# Side-chain replacements in a nanobody against a Bacillota nucleotidyltransferase domain-containing protein

The target is a nucleotidyltransferase domain-containing protein from Bacillota.

Target sequence: MKFGISGDTLSIIISTLREFAEIKKASVFGSRALGNYKNGSDIDLVVFGPEVTTEIINLLSIKLNEELSLPYYFDVIHYETLDSKELKEHVDTFAKGFYP

Starting nanobody, numbered sequentially along the chain: EVQLLESGGGEVQPGGSLRLSCAASGFTSGKIINSWYRQAPGKQREWVSVIFDPRAPAYAESVKGRFTISRDNAKNTLYLQMSSLRAEDTAVYYCVRIVMIREGYVVTAPSYWGQGTLVTVKP

In silico complex, binder last:
Amino acid sequence: MKFGISGDTLSIIISTLREFAEIKKASVFGSRALGNYKNGSDIDLVVFGPEVTTEIINLLSIKLNEELSLPYYFDVIHYETLDSKELKEHVDTFAKGFYP
Amino acid sequence: EVQLLESGGGEVQPGGSLRLSCAASGFTSGKIINSWYRQAPGKQREWVSVIFDPRAPAYAESVKGRFTISRDNAKNTLYLQMSSLRAEDTAVYYCVRIVMIREGYVVTAPSYWGQGTLVTVKP
Repeated sequence: MKFGISGDTLSIIISTLREFAEIKKASVFGSRALGNYKNGSDIDLVVFGPEVTTEIINLLSIKLNEELSLPYYFDVIHYETLDSKELKEHVDTFAKGFYP
Repeated sequence: EVQLLESGGGEVQPGGSLRLSCAASGFTSGKIINSWYRQAPGKQREWVSVIFDPRAPAYAESVKGRFTISRDNAKNTLYLQMSSLRAEDTAVYYCVRIVMIREGYVVTAPSYWGQGTLVTVKP
């Protein structure tokens, strides 16, 4: 298990990310990246790519949260358009890459 | 609309302790990430500690083992317990709140800063 996520679930997440060519990298951040998560904690994902649009984030989020019947809730953010310098700093420091 | 007010700063001798508080007002919806930053005279602002929802704390290397971040959700208050204080800990300490707001599937993350509270560790 990585980040408290089964290998099967992580493989599904990776396959889903791969559907979007604009997404160049993805990382987990927050409590799951720090290893100090609670059962039922959301999965906080950050995706990277200069061509990632709001529409791509919406489509990815719908797949992860609605269509794939995964037992987690996903918060997906796009690094290049984050509106918080402080969150970017925390991602830079603590996020853990898992994709590609 | 979110307002943050730090308190608990003051003068202390080396090796001493202080507890900083940050009272938040204004209702927010979303996942909350709370941090402490500090700025020493003539230096750039630096990160000190963070606590992620639901309660995963992390610390800058310079303060690990000496500082403890905690949150009281009922009082909407963030704390920084500082111990074994050193002259290099002298700084204005700022409370910062990042609110991850979900609008449909879009997540935005505005940051809010307090006014700061001065901590002086005498030489």

All structures and effects on binding described here are computed, not measured.

1. The first trial makes the replacement Met100Leu in the binder's CDR3, where methionine rests against target Phe29. The variant scores level with the starting design, which remains the running best. Leucine also reaches Phe29, suggesting that either hydrophobic side chain can cover this ring.

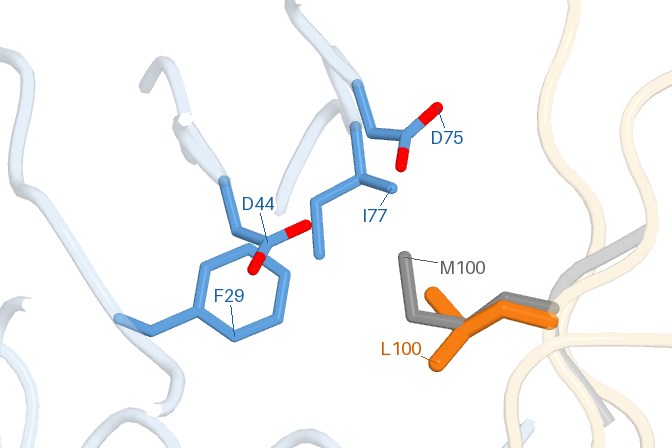
Met100Leu near target Phe29 and Ile77, with the old side chain gray, the new one orange and target residues blue. The close-ups each come from a single predicted structure, whose polar contacts are dashed; the text goes by what most predictions agree on, which may be fewer bonds.

2. Lys31Arg in CDR1 is combined with Tyr105Trp, Ala109Pro and Ser111Arg in CDR3. Lys31 forms salt bridges with target Asp42, Asp44 and Asp75, and Tyr105 lies along target Ser61, Ile62 and Glu66. The Ala109 backbone hydrogen-bonds to target Asp83, and Ser111 to target Ser84 and Glu86. The combination scores far below the running best. No reliable complex emerges, and this trial alone cannot assign the loss to any one replacement.

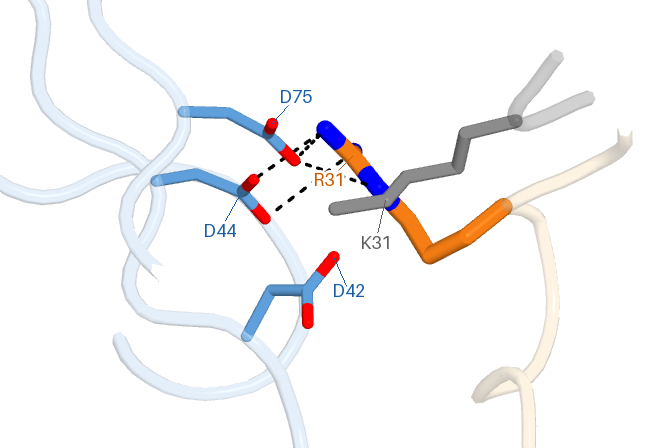
Lys31Arg beside target Asp42, Asp44 and Asp75.

3. Ser111His exchanges the hydroxyl bonded to target Ser84 and Glu86 for an imidazole ring. It is expected to reduce affinity greatly. The binder can no longer be placed with confidence, perhaps because the ring is too large for the space serine occupies.

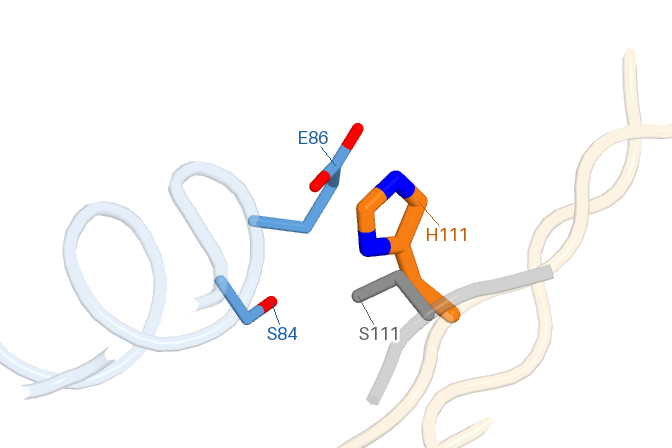
Ser111His with target Ser84 and Glu86.

4. Tyr105Gln removes the CDR3 ring that lies on target Ser61 and Ile62 and hydrogen-bonds to Glu66. Predicted affinity is essentially unchanged, and tyrosine stays. Glutamine meets target Asn58, Ser61 and Ile62 and preserves the bond to Glu66, so a long polar side chain can apparently stand in for the ring.

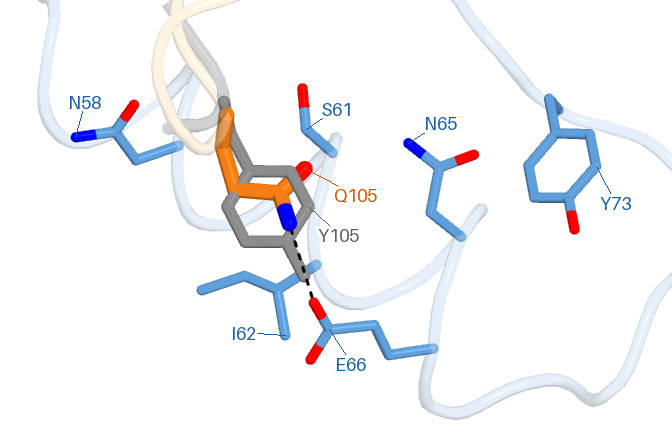
Tyr105Gln alongside target Asn58, Ser61, Ile62 and Glu66.

5. Pro54Tyr and Ala56Tyr in CDR2 accompany Tyr105Ser and Ala109Asn. Pro54 touches target Lys38, and Ala56 sits against target Ser31, Leu34 and Asn36; Tyr105 and Ala109 bond to target Glu66 and Asp83, respectively. This design scores below the running best. Tyr54 finds no stable partner, Tyr56 retains only target Asn36, and Ser105 only reaches target Asn58. Asn109 bonds to the backbone of target Ser84 and touches Leu87, while binder Arg102 loses its salt bridge to target Asp42. The lost contacts plausibly outweigh the new ones.

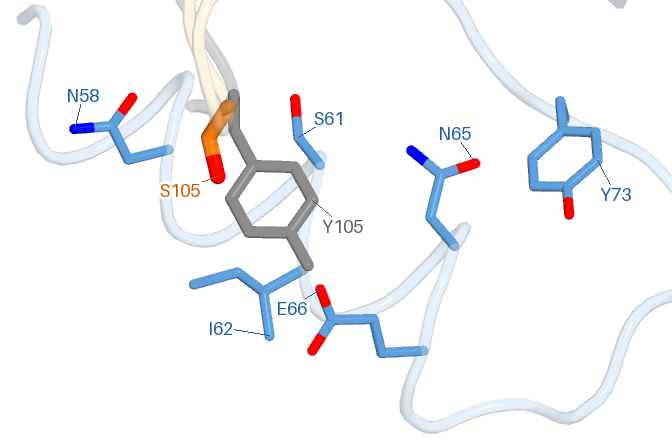
Tyr105Ser near target Asn58, Ser61, Ile62 and Glu66.

6. Ile33Arg, Pro54Ile, Ala109Ser and Pro110Ala span all three CDRs. Ile33 and Pro110 only graze target Leu87 and Asp83, respectively, while Pro54 contacts target Lys38 and Ala109 bonds to Asp83. Together the replacements are expected to reduce affinity sharply, and the binding geometry becomes uncertain. A charge near Leu87 or the removal of loop-stiffening prolines could be responsible.

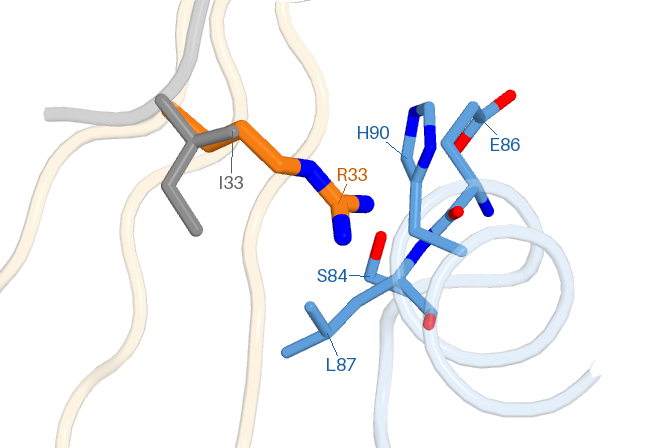
Ile33Arg, overlaid on the earlier design's pose, near target Glu86, Leu87 and His90.

7. Lys31Ile replaces the CDR1 lysine that pairs with target Asp42, Asp44 and Asp75. The variant scores far below the running best and has no dependable bound arrangement. Isoleucine cannot offset the clustered carboxylates, which suggests that this position needs a positive charge.

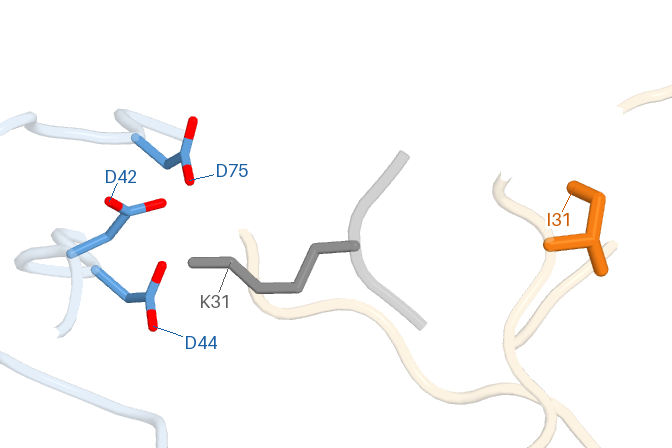
Lys31Ile, superimposed on the earlier design's pose, with target Asp42, Asp44 and Asp75.

8. Ser111Arg now appears alone, at the serine that bonds to target Ser84 and Glu86. It is expected to reduce affinity severely, enough by itself to account for trial 2. Although arginine could in principle pair with Glu86, no convincing complex forms, so fit probably matters more here than complementary charge.

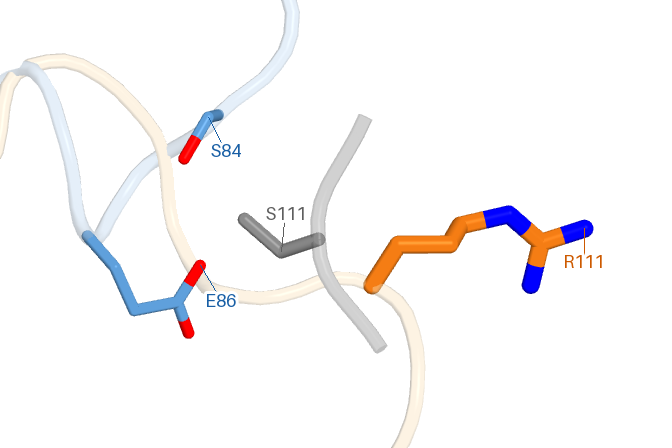
Ser111Arg, laid over the earlier design's pose, beside target Ser84 and Glu86.

9. This trial combines Lys31Asn, Phe52Gln, Ala56His and Ala109Ser. In CDR2, Phe52 lies against target Gly30, Leu34 and His90, and Ala56 against target Ser31, Leu34 and Asn36. Lys31 engages the target's aspartate cluster, and Ala109 its Asp83. The result scores far below the running best, with no trustworthy contacts to inspect. Losing the charge at binder position 31 is a likely contributor, given trial 7.

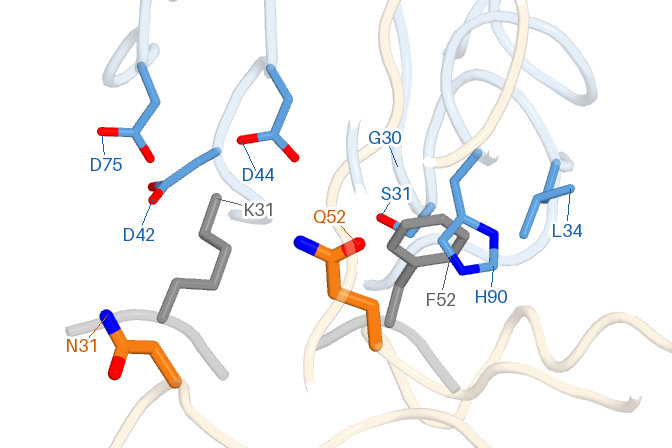
Phe52Gln and Lys31Asn, overlaid on the earlier design's pose, with target Gly30, Leu34, Asp42, Asp44, Asp75 and His90.

10. Ser111Tyr puts a phenol in place of the small side chain bonded to target Ser84 and Glu86. Again the design scores far below the running best, and its placement is unresolved. A hydroxyl alone is apparently insufficient: histidine, arginine and tyrosine all point to a limit on size.

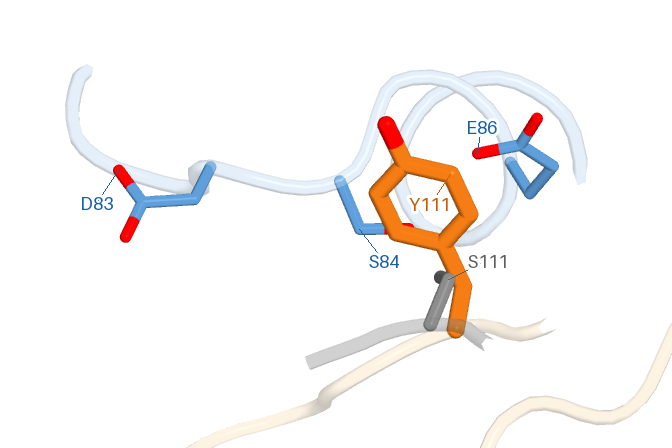
Ser111Tyr near target Asp83, Ser84 and Glu86.

11. Pro57Thr changes a CDR2 residue that only brushes target Asn36. The replacement is expected to enhance affinity and enters the running best. Threonine makes marginal contact with target Leu34, while binder Phe52 loses target Leu34 and His90, and binder Ala109 loses its bond to target Asp83. These contacts do not explain the gain.

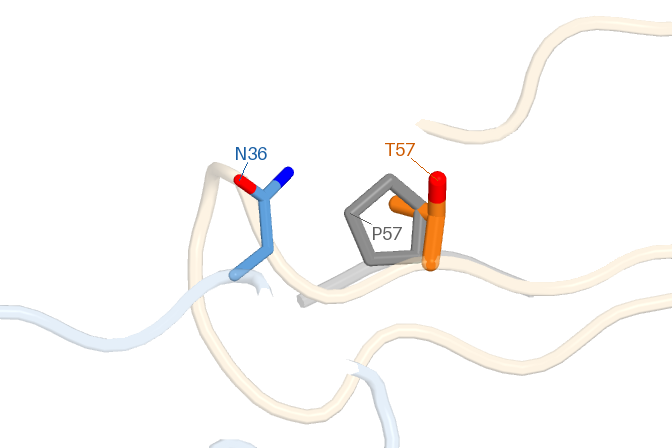
Pro57Thr next to target Asn36.

12. Phe52Gln and Asp53Tyr in CDR2 join Val96His and Ile98Val in CDR3. Phe52 now contacts target Phe29, Gly30, Ser31 and Asp44, and Ile98 rests on target Glu86 and Leu87. Asp53 skims target Ser31 and Asn36, as Val96 does Glu86. The variant scores below the running best. Gln52 bonds to the backbone of target Ser31 and His96 meets Glu86, but Tyr53 has no lasting contact and Val98 scarcely reaches the target. Binder Tyr37 loses target Glu86 and Glu89, and binder Ser111 loses target Ser84. Reduced hydrophobic bulk at positions 52 and 98 may contribute, though neither is tested alone.

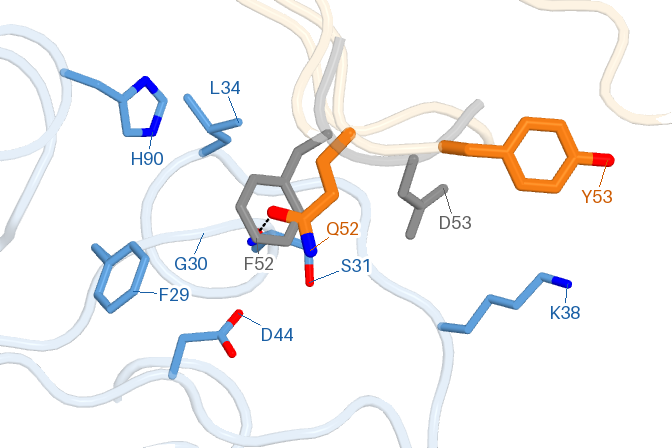
Phe52Gln and Asp53Tyr with target Phe29, Gly30, Ser31 and Asp44.

13. Val107Ile lengthens a CDR3 side chain that leans on target Ile77. Scoring above the running best, this design takes its place. Isoleucine keeps Ile77 and also reaches target Asp75, so the extra carbon probably fills space over this strand.

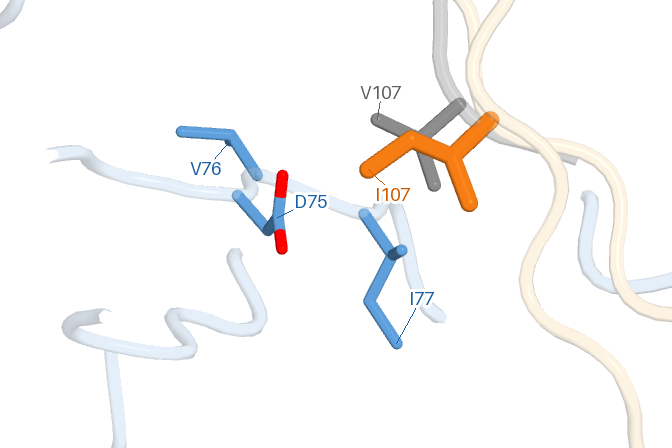
Val107Ile against target Asp75, Val76 and Ile77.

14. Ala109Ser adds a hydroxyl where alanine now lightly touches target Ser84 and Leu87. Predicted affinity holds steady, and the replacement is not retained. Serine makes only glancing contact with target Leu82, Ser84 and Leu87, and its hydroxyl seems to find no partner there.

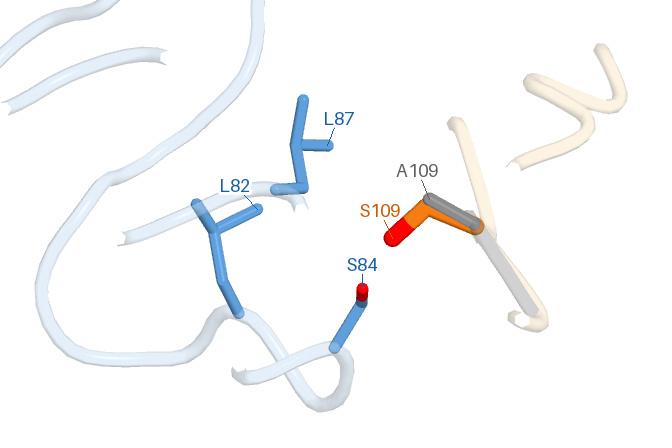
Ala109Ser near target Leu82, Ser84 and Leu87.

15. Asp53Glu extends a CDR2 residue that just reaches target Ser31. The variant scores on a par with the running best, which stands. Glutamate has no persistent target contact, consistent with a position that contributes little directly.

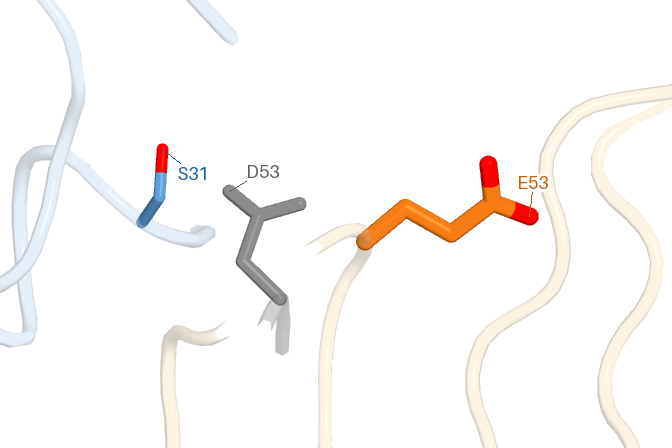
Asp53Glu beside target Ser31.

16. Lys31Arg, Pro54Asp, Arg55Gly and Ala109Ser are made together. Lys31 pairs with the target's aspartate cluster, Pro54 now lacks a steady partner, Arg55 touches and bonds through its backbone to target Asn36, and Ala109 grazes target Ser84 and Leu87. The set is expected to enhance affinity and is carried forward. Arg31 preserves the salt bridges, and Asp54 hydrogen-bonds to target Ser31 and Ser41, with a backbone bond to target Lys38. Gly55 makes no stable contact, while Ser109 bonds to target Asp83 through both backbone and side chain. The added hydrogen bonds, and less positive charge near Lys38, may explain the gain. No single replacement can be credited, and Ala109Ser alone makes no clear difference in trial 14.

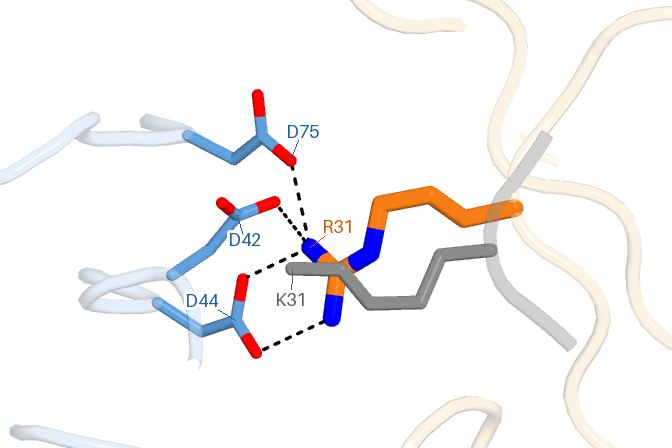
Lys31Arg among target Asp42, Asp44 and Asp75.

17. Met100Leu is repeated on this background, where methionine still contacts target Phe29. The two designs score about the same, so methionine remains. Leucine now merely brushes target Leu87, suggesting that the Phe29 contact from this position is not decisive.

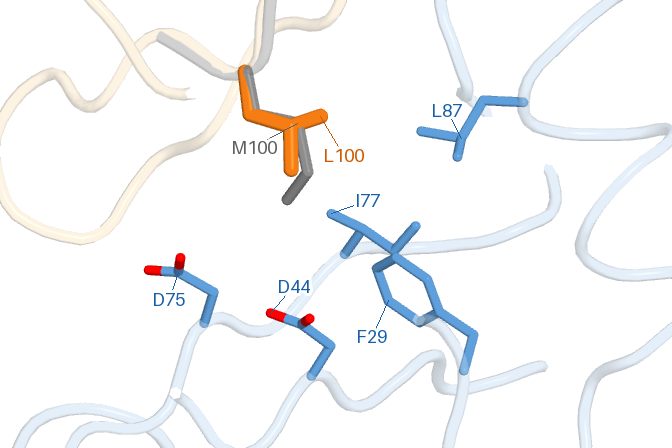
Met100Leu with target Phe29, Ile77 and Leu87.

The best design overall comes from trial 16 and carries Lys31Arg, Pro54Asp, Arg55Gly, Pro57Thr, Val107Ile and Ala109Ser. It scores far above the starting nanobody, and its interface is predicted with confidence.

Final sequence: EVQLLESGGGEVQPGGSLRLSCAASGFTSGRIINSWYRQAPGKQREWVSVIFDDGATAYAESVKGRFTISRDNAKNTLYLQMSSLRAEDTAVYYCVRIVMIREGYVITSPSYWGQGTLVTVKP

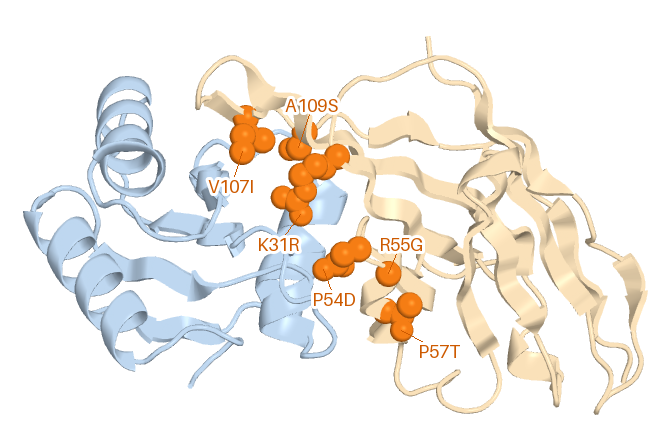
The whole final complex, with the target pale blue, the binder pale orange and side chains that differ from the start as orange spheres.

Against this target, the predictions most clearly favor a positive side chain at binder position 31, facing target Asp42, Asp44 and Asp75, and a small serine at 111, bonded to target Ser84 and Glu86. They also favor isoleucine at 107 over the target strand and, for reasons the contacts leave open, threonine at 57. Binder Asp54, Gly55 and Ser109 are supported only as a group with Arg31. Position 100 tolerates leucine, 105 glutamine and 53 glutamate.

The modelled interface also rests on binder residues never replaced alone. Arg102 adds positive charge at the aspartate cluster, Phe52 and Ile98 supply hydrophobic packing, and the framework aromatics Tyr37, Trp47 and Trp113 cover target Glu86 and Phe94. The predictions argue against an uncharged residue at 31 or a bulky one at 111 and, less certainly, against combinations that trim the packing at 52 and 98 or enlarge 56 while shortening 105.